User: The target is a ferrous iron transporter FeoA-like domain-containing protein: MEQSILSELAVKGDCKVLKIAGDRAIKKRLLEMGFVKGTEIYVEKVAPLGDPMELVLKGYHLSLRRDEAKHVFIEKL

The starting antibody Fv, with heavy (HC) and light (LC) chains each numbered sequentially, is: VH: QVQLVESGPGRVKPSQTLSLTCTVSGDSISKSLIDWNWIRQPAGKELEWIGRIFSDGSTNYNPSLKSRVTISVDRSKNEFSLTLNSVTAADTAVYFCGRYSIRRLLQYWGQGTLVTVSS VL: AIQMTQSPSTLSASVGDRVTITCRASQDISDYLAWYQQKPGKAPKLLIYDASKLQSGVPTRFSGSGSGTEFTLTISSLQPDDFASYYCQQRKGELTFGRGTKVEIK

Predicted structure:
């Protein structure tokens, strides 16, 4: 299995969260947004300038900037 | 081919608990990025989304029903279930189960089962 | 929760007519809207996804448009098979349905 980061996942890509990196503040924020181990994510689209990414997580759409998404390690599905 | 079939009693007495099961064939209940839904429709009225259960077992419920609703999964039988407590005549409806995915939306529905709440 | 306001509730039309049905969302849902057709005693059938994309096997006389908060389903030339109820449904979060539009023979 290949380990990647969420910020590099292509539009229409599927993944599962492996772990969150970064300092305590970044980890807390991402966990509060729902990025926990085992969570399935779909990249629906990206904004016209290429950032932020629009993701589907637990049935809801949310926006995440690539500089935040680089802290989310994933397994591509 | 994916098929969904609702089962359960066709009649429930007021104040009792309505319980339904959806049996899934042609797909795994545990499949990634799929969620499993209950929808109901009173005779001649609009569709009402009841709630859903995700592959990891977490759930979302319609806020108007949340206090009375539980949705659960039995992975060994490839089924998911609806429990609705304290029913009244207002809960009389056709109940559908549905498979939702980002790529296909609610393309797969059961045929529906009528549940009547009466003494 | 996101509320969907669908109009009209009932529409009378003749074969060959152009039919237009509207849905408004209580907040911006981008293009995350689907349209379903339902005949009596049957489960709904998906017609349009992502506001404007035609589901496989659905006749081209069906089309959808809109984004944000206002969406339209159009049947360009109504056929006998099209007398049914139509529902919009948002998928930005919870799967909220519109109240439906019944298309009846005039």
């Amino acid at each position: 299995m290949e380990q990647s980061i969420l910020s590099e996942l292509a539009v229409k890509g599927d993944c599962k969260v492996l772990k969150i990196a970064g300092d305590r503040a970044i980890k807390k924020r991402l966990l509060e947004m729902g990025f926990v181990k085992g969570t399935e994510i779909y990249v629906e689209k990206v904004a016209p300038l290429g950032d932020p990414m629009e993701l589907v997580l637990k049935g809801y759409h949310l926006s995440l900037r690539r500089d935040e998404a680089k802290h989310v390690f994933i397994e591509k599905l | 081919q994916v098929q969904l079939v609702e089962s359960g009693p066709g009649r429930v007495k007021p104040s009792q608990t309505l319980s339904l099961t959806c049996t899934v064939s042609g797909d795994s209940i545990s499949k990634s990025l799929i969620d499993w839904n209950w929808i109901r429709q009173p005779a001649g009225k609009e569709l009402e989304w009841i709630g859903r259960i995700f592959s990891d077992g977490s759930t979302n419920y319609n806020p108007s029903l949340k206090s009375r609703v539980t949705i659960s999964v039995d992975r060994s039988k490839n089924e998911f279930s609806l429990t609705l407590n304290s029913v009244t005549a207002a809960d009389t409806a056709v109940y559908f189960c549905g498979r939702y995915s980002i790529r296909r939306l609610l393309q797969y529905w059961g045929q529906g089962t009528l549940v009547t709440v009466s003494s | 929760a996101i509320q969907m306001t669908q109009s009209p509730s009932t529409l009378s039309a003749s074969v060959g007519d152009r039919v237009t049905i509207t849905c408004r969302a209580s907040q911006d849902i981008s293009d995350y809207l689907a349209w379903y057709q339902q005949k009596p005693g049957k489960a709904p059938k998906l017609l349009i996804y992502d506001a404007s994309k035609l589901q496989s096997g659905v006749p081209t006389r069906f089309s959808g448009s809109g984004s944000g908060t206002e969406f339209t389903l159009t049947i360009s030339s109504l056929q006998p098979d099209d007398f049914a109820s139509y529902y919009c449904q948002q998928r930005k979060g919870e799967l909220t349905f519109g109240r439906g539009t019944k298309v009846e023979i005039k």

All structures and effects on binding here are computed predictions, not measurements.

What happens with arginine in place of LC Tyr32 and glycine in place of LC Glu94?

Model: This is a predicted loss, so the starting design remains the template. LC Tyr32 lies against target Glu44, Lys45, Glu54 and His61 and hydrogen-bonds to Glu54, while LC Glu94 only grazes target Tyr60. The mutant cannot be placed reliably, so its contacts are unknown. Losing the aromatic ring may matter, but neither mutation is tested alone.

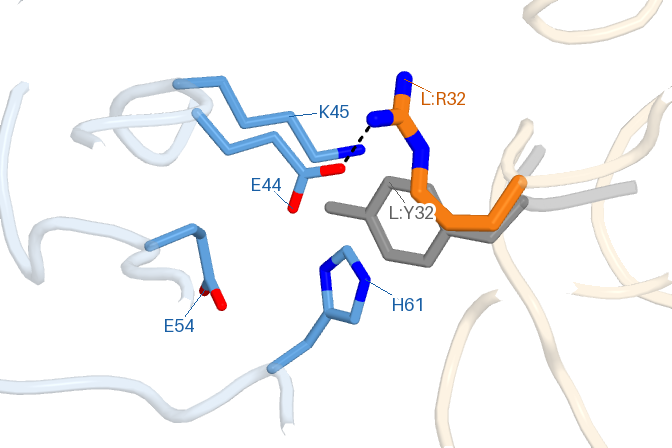
Arginine in place of LC Tyr32, with the old side chain gray, the new one orange, and target Glu44, Lys45, Glu54 and His61 blue. Here and below, any dashes link polar atoms that lie close in one sampled model; the description keeps to bonds found in a majority of the models.

User: What about isoleucine in place of HC Ser58 and proline in place of LC Tyr32?

Model: A large loss is predicted, with no dependable binding arrangement. Isoleucine lacks the hydroxyl that HC Ser58 offers to target Lys58, and proline is unlikely to cover the broad patch under LC Tyr32.

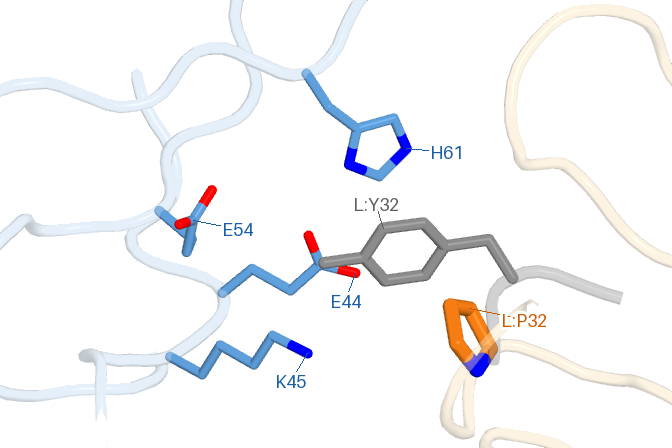
Proline in place of LC Tyr32, near target Glu44, Lys45, Glu54 and His61.

User: And methionine in place of HC Ser58, with phenylalanine in place of HC Ile102?

Model: That pair gives a predicted loss. The serine that hydrogen-bonds to target Lys58 is again removed, and phenylalanine may be too bulky where HC Ile102 rests on target Tyr42 and Val56. The modelled complex is too uncertain to confirm either explanation.

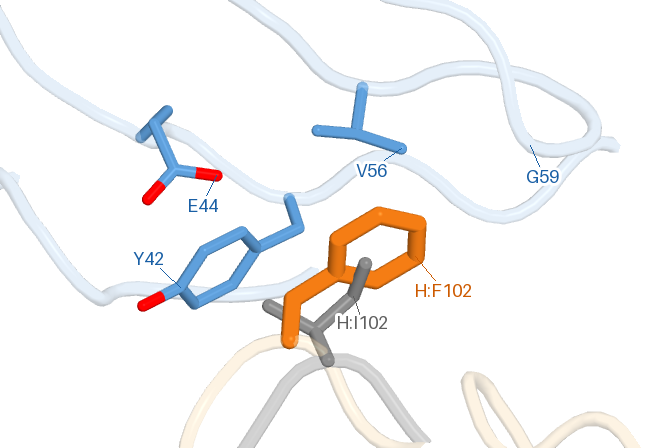
Phenylalanine in place of HC Ile102, near target Tyr42, Glu44, Val56 and Gly59.

User: How do leucine in place of HC Arg103 and arginine in place of LC Gly93 fare?

Model: They bring a large predicted loss. HC Arg103 forms a salt bridge with target Asp14 and a hydrogen bond to the backbone of target Lys12, and a leucine side chain can make neither. LC Gly93 brushes target Gly59 and Tyr60, where arginine might not fit, though the new contacts are unresolved.

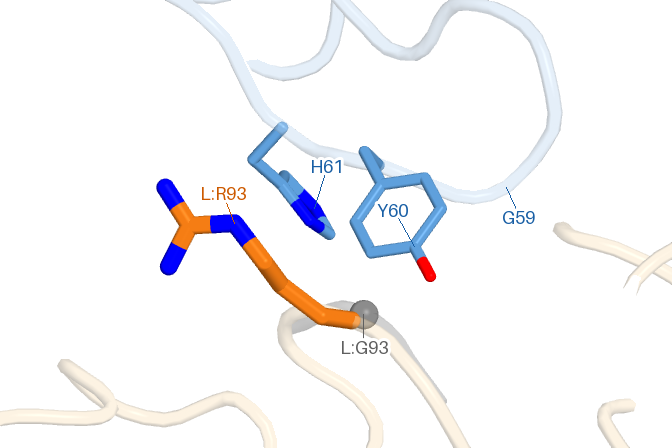
Arginine in place of LC Gly93, overlaid on the template's pose beside target Gly59, Tyr60 and His61.

User: What about histidine in place of HC Ser55 and tryptophan in place of HC Asn60?

Model: The prediction is a large loss, without a trustworthy pose. HC Ser55 hydrogen-bonds to target Glu40, and HC Asn60 just reaches target Lys58 and Tyr60. Replacing two small polar groups with rings may crowd this region.

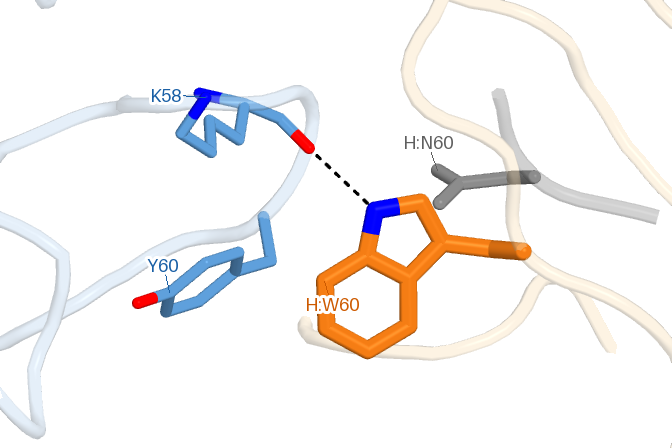
Tryptophan in place of HC Asn60, near target Lys58 and Tyr60.

User: What comes of proline in place of HC Ile102, arginine in place of LC Lys92 and leucine in place of LC Glu94?

Model: A large predicted gain makes this design the template, with all three mutations carried forward. HC Pro102 still rests on target Tyr42 and Val56, and LC Arg92 keeps the backbone hydrogen bonds to target His61. LC Leu94 now packs against target Tyr60, which glutamate hardly reached, and HC Leu33 adds contacts with target Ile41 and Tyr42. A nonpolar side chain plausibly suits the ring of target Tyr60, but no single mutation can take the credit.

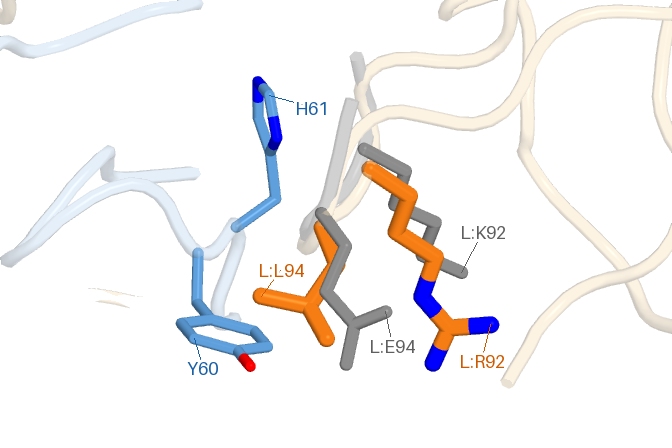
Arginine in place of LC Lys92 and leucine in place of LC Glu94, near target Tyr60 and His61.

User: On that template, what about asparagine in place of HC Ser32, arginine in place of LC Tyr32 and histidine in place of LC Arg91?

Model: The result is a large predicted loss. HC Asn32 touches target Glu40 and Leu77 but drops serine's hydrogen bond to Glu40. LC His91 loses the salt bridge to target Glu44. LC Arg32 forms one instead, but also sits near the positive target Lys45, and that repulsion may offset the attraction.

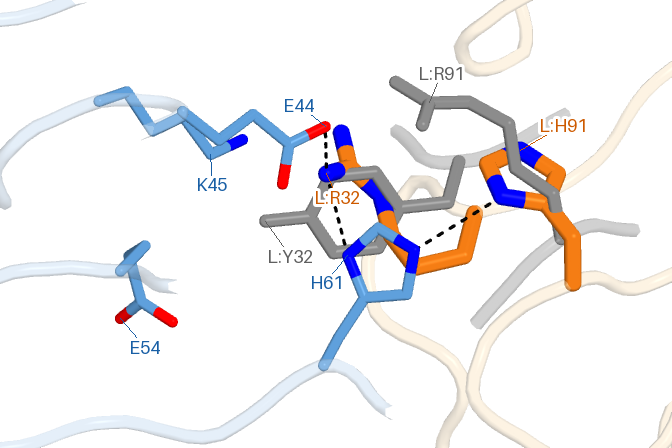
Arginine in place of LC Tyr32 and histidine in place of LC Arg91, near target Glu44, Lys45, Glu54 and His61.

User: And glutamine in place of HC Asp56, serine in place of LC Arg91 and histidine in place of LC Arg92?

Model: These produce a large predicted loss and no reliable complex. Two salt bridges lose their charged antibody partner: HC Asp56 with target Lys58, and LC Arg91 with target Glu44. Poorer charge matching is a plausible cause.

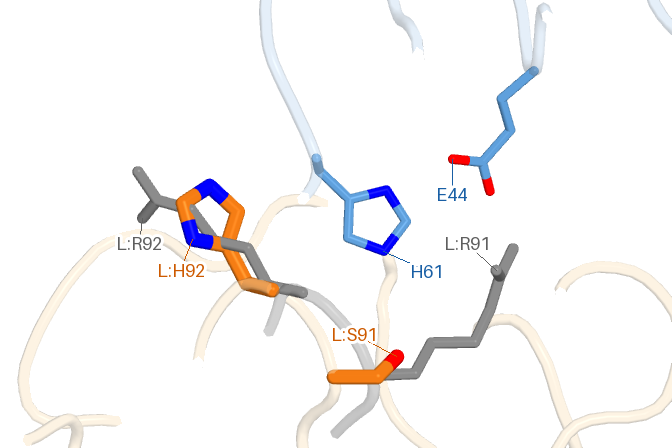
Serine in place of LC Arg91 and histidine in place of LC Arg92, near target Glu44 and His61.

User: What follows from isoleucine in place of HC Leu33, glutamate in place of HC Ser55 and proline in place of LC Tyr32?

Model: A large loss is predicted. HC Ile33 keeps most of leucine's contacts, exchanging target Asp14 for Val56. HC Glu55 trades a hydrogen bond to target Glu40 for a salt bridge with target Lys58. LC Pro32 scarcely meets the target, and LC Arg91 loses its bridge to target Glu44, suggesting a disrupted light-chain patch.

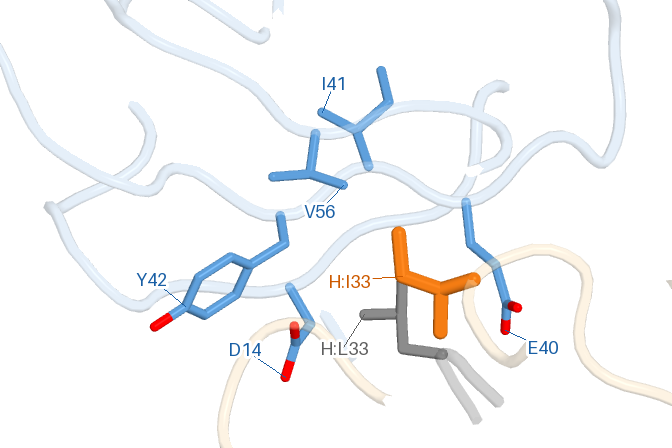
Isoleucine in place of HC Leu33, near target Asp14, Glu40, Ile41, Tyr42 and Val56.

User: How about aspartate in place of HC Ser32 and proline in place of HC Leu33?

Model: This design shows a large predicted loss. HC Asp32 gains a salt bridge to target Lys16 but puts negative charge beside target Glu40, serine's former partner. HC Pro33 retains only the contact with target Asp14. Its backbone hydrogen bond to target Glu40 disappears, as fits a residue with no amide hydrogen.

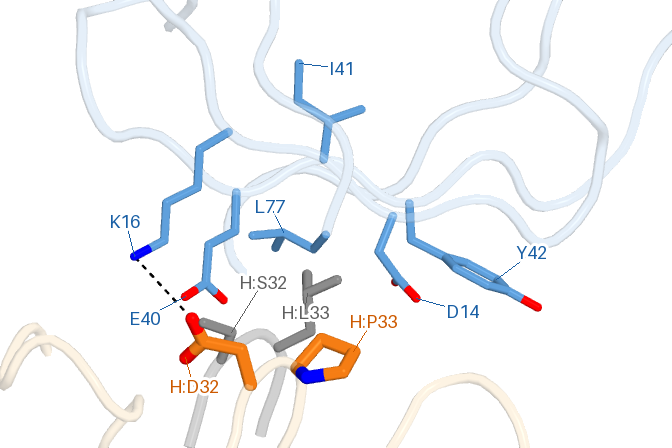
Aspartate in place of HC Ser32 and proline in place of HC Leu33, near target Asp14, Lys16, Glu40 and Tyr42.

User: What do lysine in place of HC Arg103 and phenylalanine in place of LC Tyr32 do?

Model: They give a large predicted loss, despite being conservative. HC Lys103 keeps the bridge to target Asp14 but loses the hydrogen bond to the target Lys12 backbone, while LC Phe32 preserves the ring's packing. Elsewhere, LC Arg92 loses a backbone bond to target His61, and LC Lys53 approaches the like-charged target Lys12. These small changes may add up, but do not clearly explain the size of the loss.

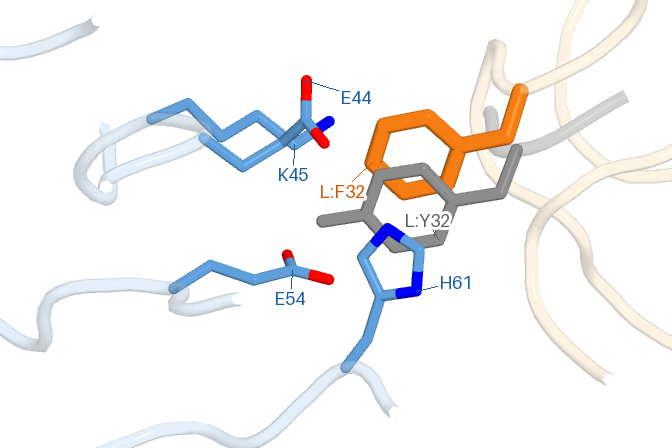
Phenylalanine in place of LC Tyr32, near target Glu44, Lys45, Glu54 and His61.

User: And serine in place of HC Arg52, aspartate in place of HC Asn60 and leucine in place of LC Asp50?

Model: Together they make a large predicted loss. HC Asp60 gains a hydrogen bond to target Tyr60, and LC Leu50 replaces repulsion with packing at target Glu44. However, HC Ser52 gives up arginine's hold on target Gly59, and LC Arg91 loses its bonds to target Glu44 and His61. The new contacts apparently cannot compensate.

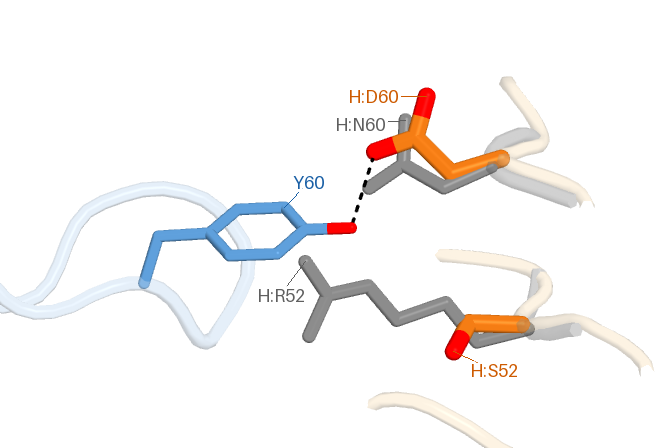
Aspartate in place of HC Asn60 and serine in place of HC Arg52, with target Tyr60 and the template overlaid on the new pose.

User: What about asparagine in place of HC Phe54 and histidine in place of LC Arg92?

Model: A loss is predicted. LC His92 preserves the backbone bonds to target His61, but HC Asn54 makes no lasting contact where phenylalanine covered target Lys58 and Gly59. HC Ser58 also lets go of target Lys58, so the heavy-chain mutation seems the likelier cause.

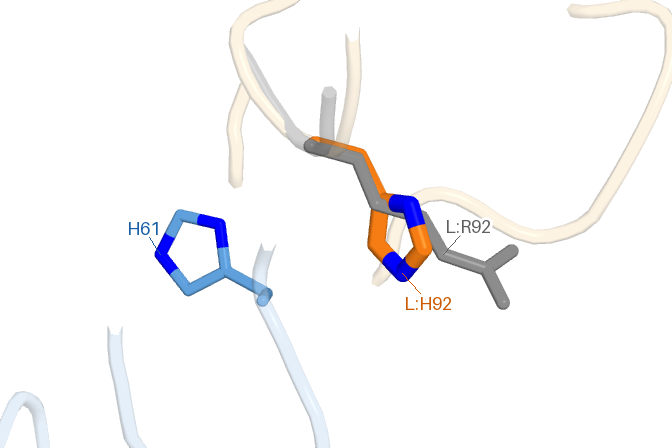
Histidine in place of LC Arg92, near target His61.

User: How do serine in place of HC Arg103, arginine in place of LC Tyr32 and alanine in place of LC Asp50 compare?

Model: They amount to a large predicted loss, with the antibody's placement uncertain. Alanine removes a negative charge near target Glu44, but the design also gives up the arginine that pairs with target Asp14 and the ring against target Glu44, Lys45 and His61.

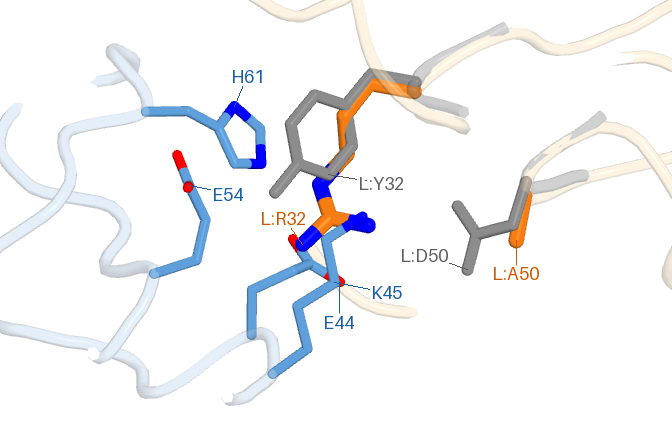
Arginine in place of LC Tyr32 and alanine in place of LC Asp50, overlaid on the template's pose beside target Glu44, Lys45, Glu54 and His61.

User: And aspartate in place of HC Ser101, with glycine in place of LC Arg92?

Model: Here too the predicted loss is large. No credible pose emerges, and the old contacts explain little: HC Ser101 has no stable target partner, and LC Arg92 holds target His61 through its backbone. Glycine might make that loop too flexible.

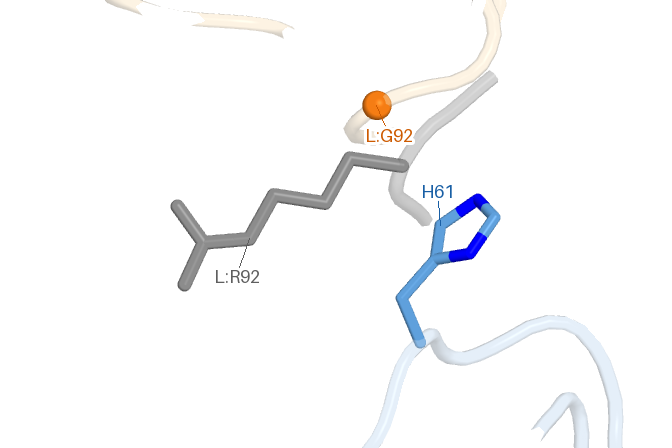
Glycine in place of LC Arg92, near target His61.

User: What about glycine in place of HC Leu33 and lysine in place of both LC Arg91 and LC Arg92?

Model: A large predicted loss results, and the new contacts cannot be assigned. Glycine removes the side chain lying across target Asp14, Glu40, Ile41 and Tyr42. The lysines keep their positive charge, but LC Lys91 may not reproduce arginine's geometry at target Glu44.

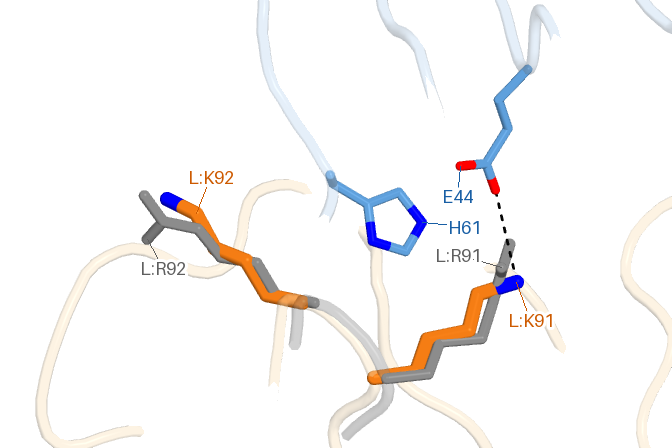
Lysine in place of LC Arg91 and LC Arg92, near target Glu44 and His61.

User: What happens with isoleucine in place of HC Leu33 and asparagine in place of LC Asp31?

Model: This is a predicted gain, and the design becomes the template. HC Ile33 keeps the backbone bond to target Glu40 and the packing on Asp14 and Glu40, while exchanging target Ile41 and Tyr42 for Leu77. LC Asn31 meets target Lys45 with a hydrogen bond instead of a salt bridge. The contacts offer no clear reason for the gain, and neither mutation is isolated.

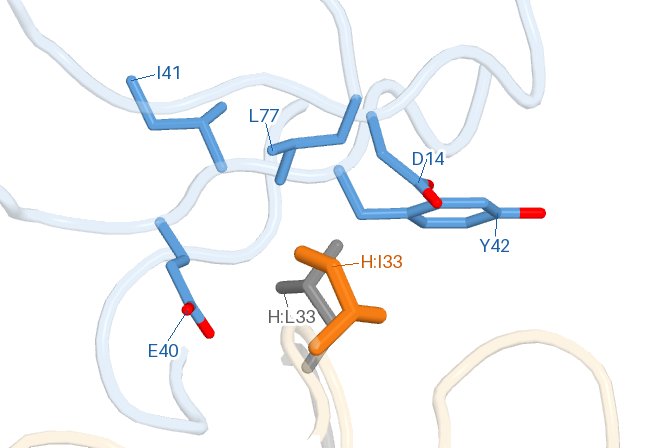
Isoleucine in place of HC Leu33, near target Asp14, Glu40, Ile41, Tyr42 and Leu77.

User: Which design is best overall?

Model: The current template is, with this sequence: VH: QVQLVESGPGRVKPSQTLSLTCTVSGDSISKSIIDWNWIRQPAGKELEWIGRIFSDGSTNYNPSLKSRVTISVDRSKNEFSLTLNSVTAADTAVYFCGRYSPRRLLQYWGQGTLVTVSS VL: AIQMTQSPSTLSASVGDRVTITCRASQDISNYLAWYQQKPGKAPKLLIYDASKLQSGVPTRFSGSGSGTEFTLTISSLQPDDFASYYCQQRRGLLTFGRGTKVEIK

It carries HC Ile33 and Pro102 and LC Asn31, Arg92 and Leu94. It shows a large predicted gain over the start, with moderate confidence in the modelled interface.

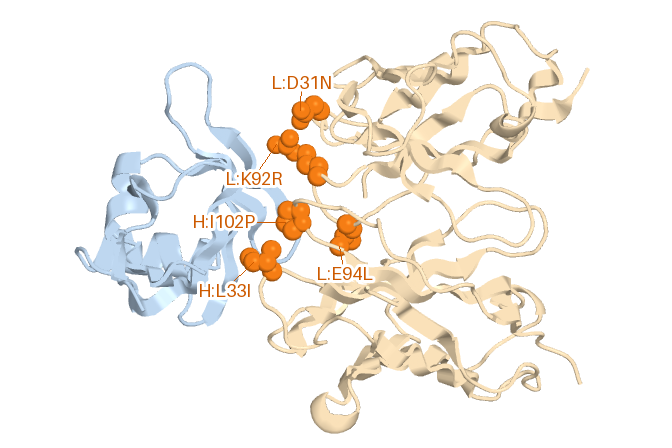
The whole final complex, with the target pale blue, the antibody pale orange and side chains that differ from the start as orange spheres.

User: What does this target want from a binder?

Model: The predictions favor polar partners for its charged residues, with close packing between them, though the grouped mutations make each preference an inference.

On the heavy chain, that means small hydrogen-bonding residues at HC 32 and 55 for target Glu40, and a branched nonpolar residue at HC 33. HC Arg52, Phe54, Asp56 and Ser58 hold the target's Lys58 and Gly59 loop, compact HC Pro102 meets target Tyr42, and HC Arg103 links target Lys12 and Asp14.

On the light chain, the predictions favor LC Tyr32 over the mixed charges of target Glu44, Lys45 and Glu54, polar residues at LC 30 and 31 for target Lys45, and LC Arg91 for target Glu44. They also favor backbone bonds from LC 92 to target His61 and nonpolar LC Leu94 against target Tyr60.

They disfavor designs that put proline or glycine at HC 33, replace LC Tyr32, add negative charge beside target Glu40, or enlarge the contacting serines. Designs that replace HC Arg103 or LC Arg91 also show predicted losses, even when lysine keeps the charge.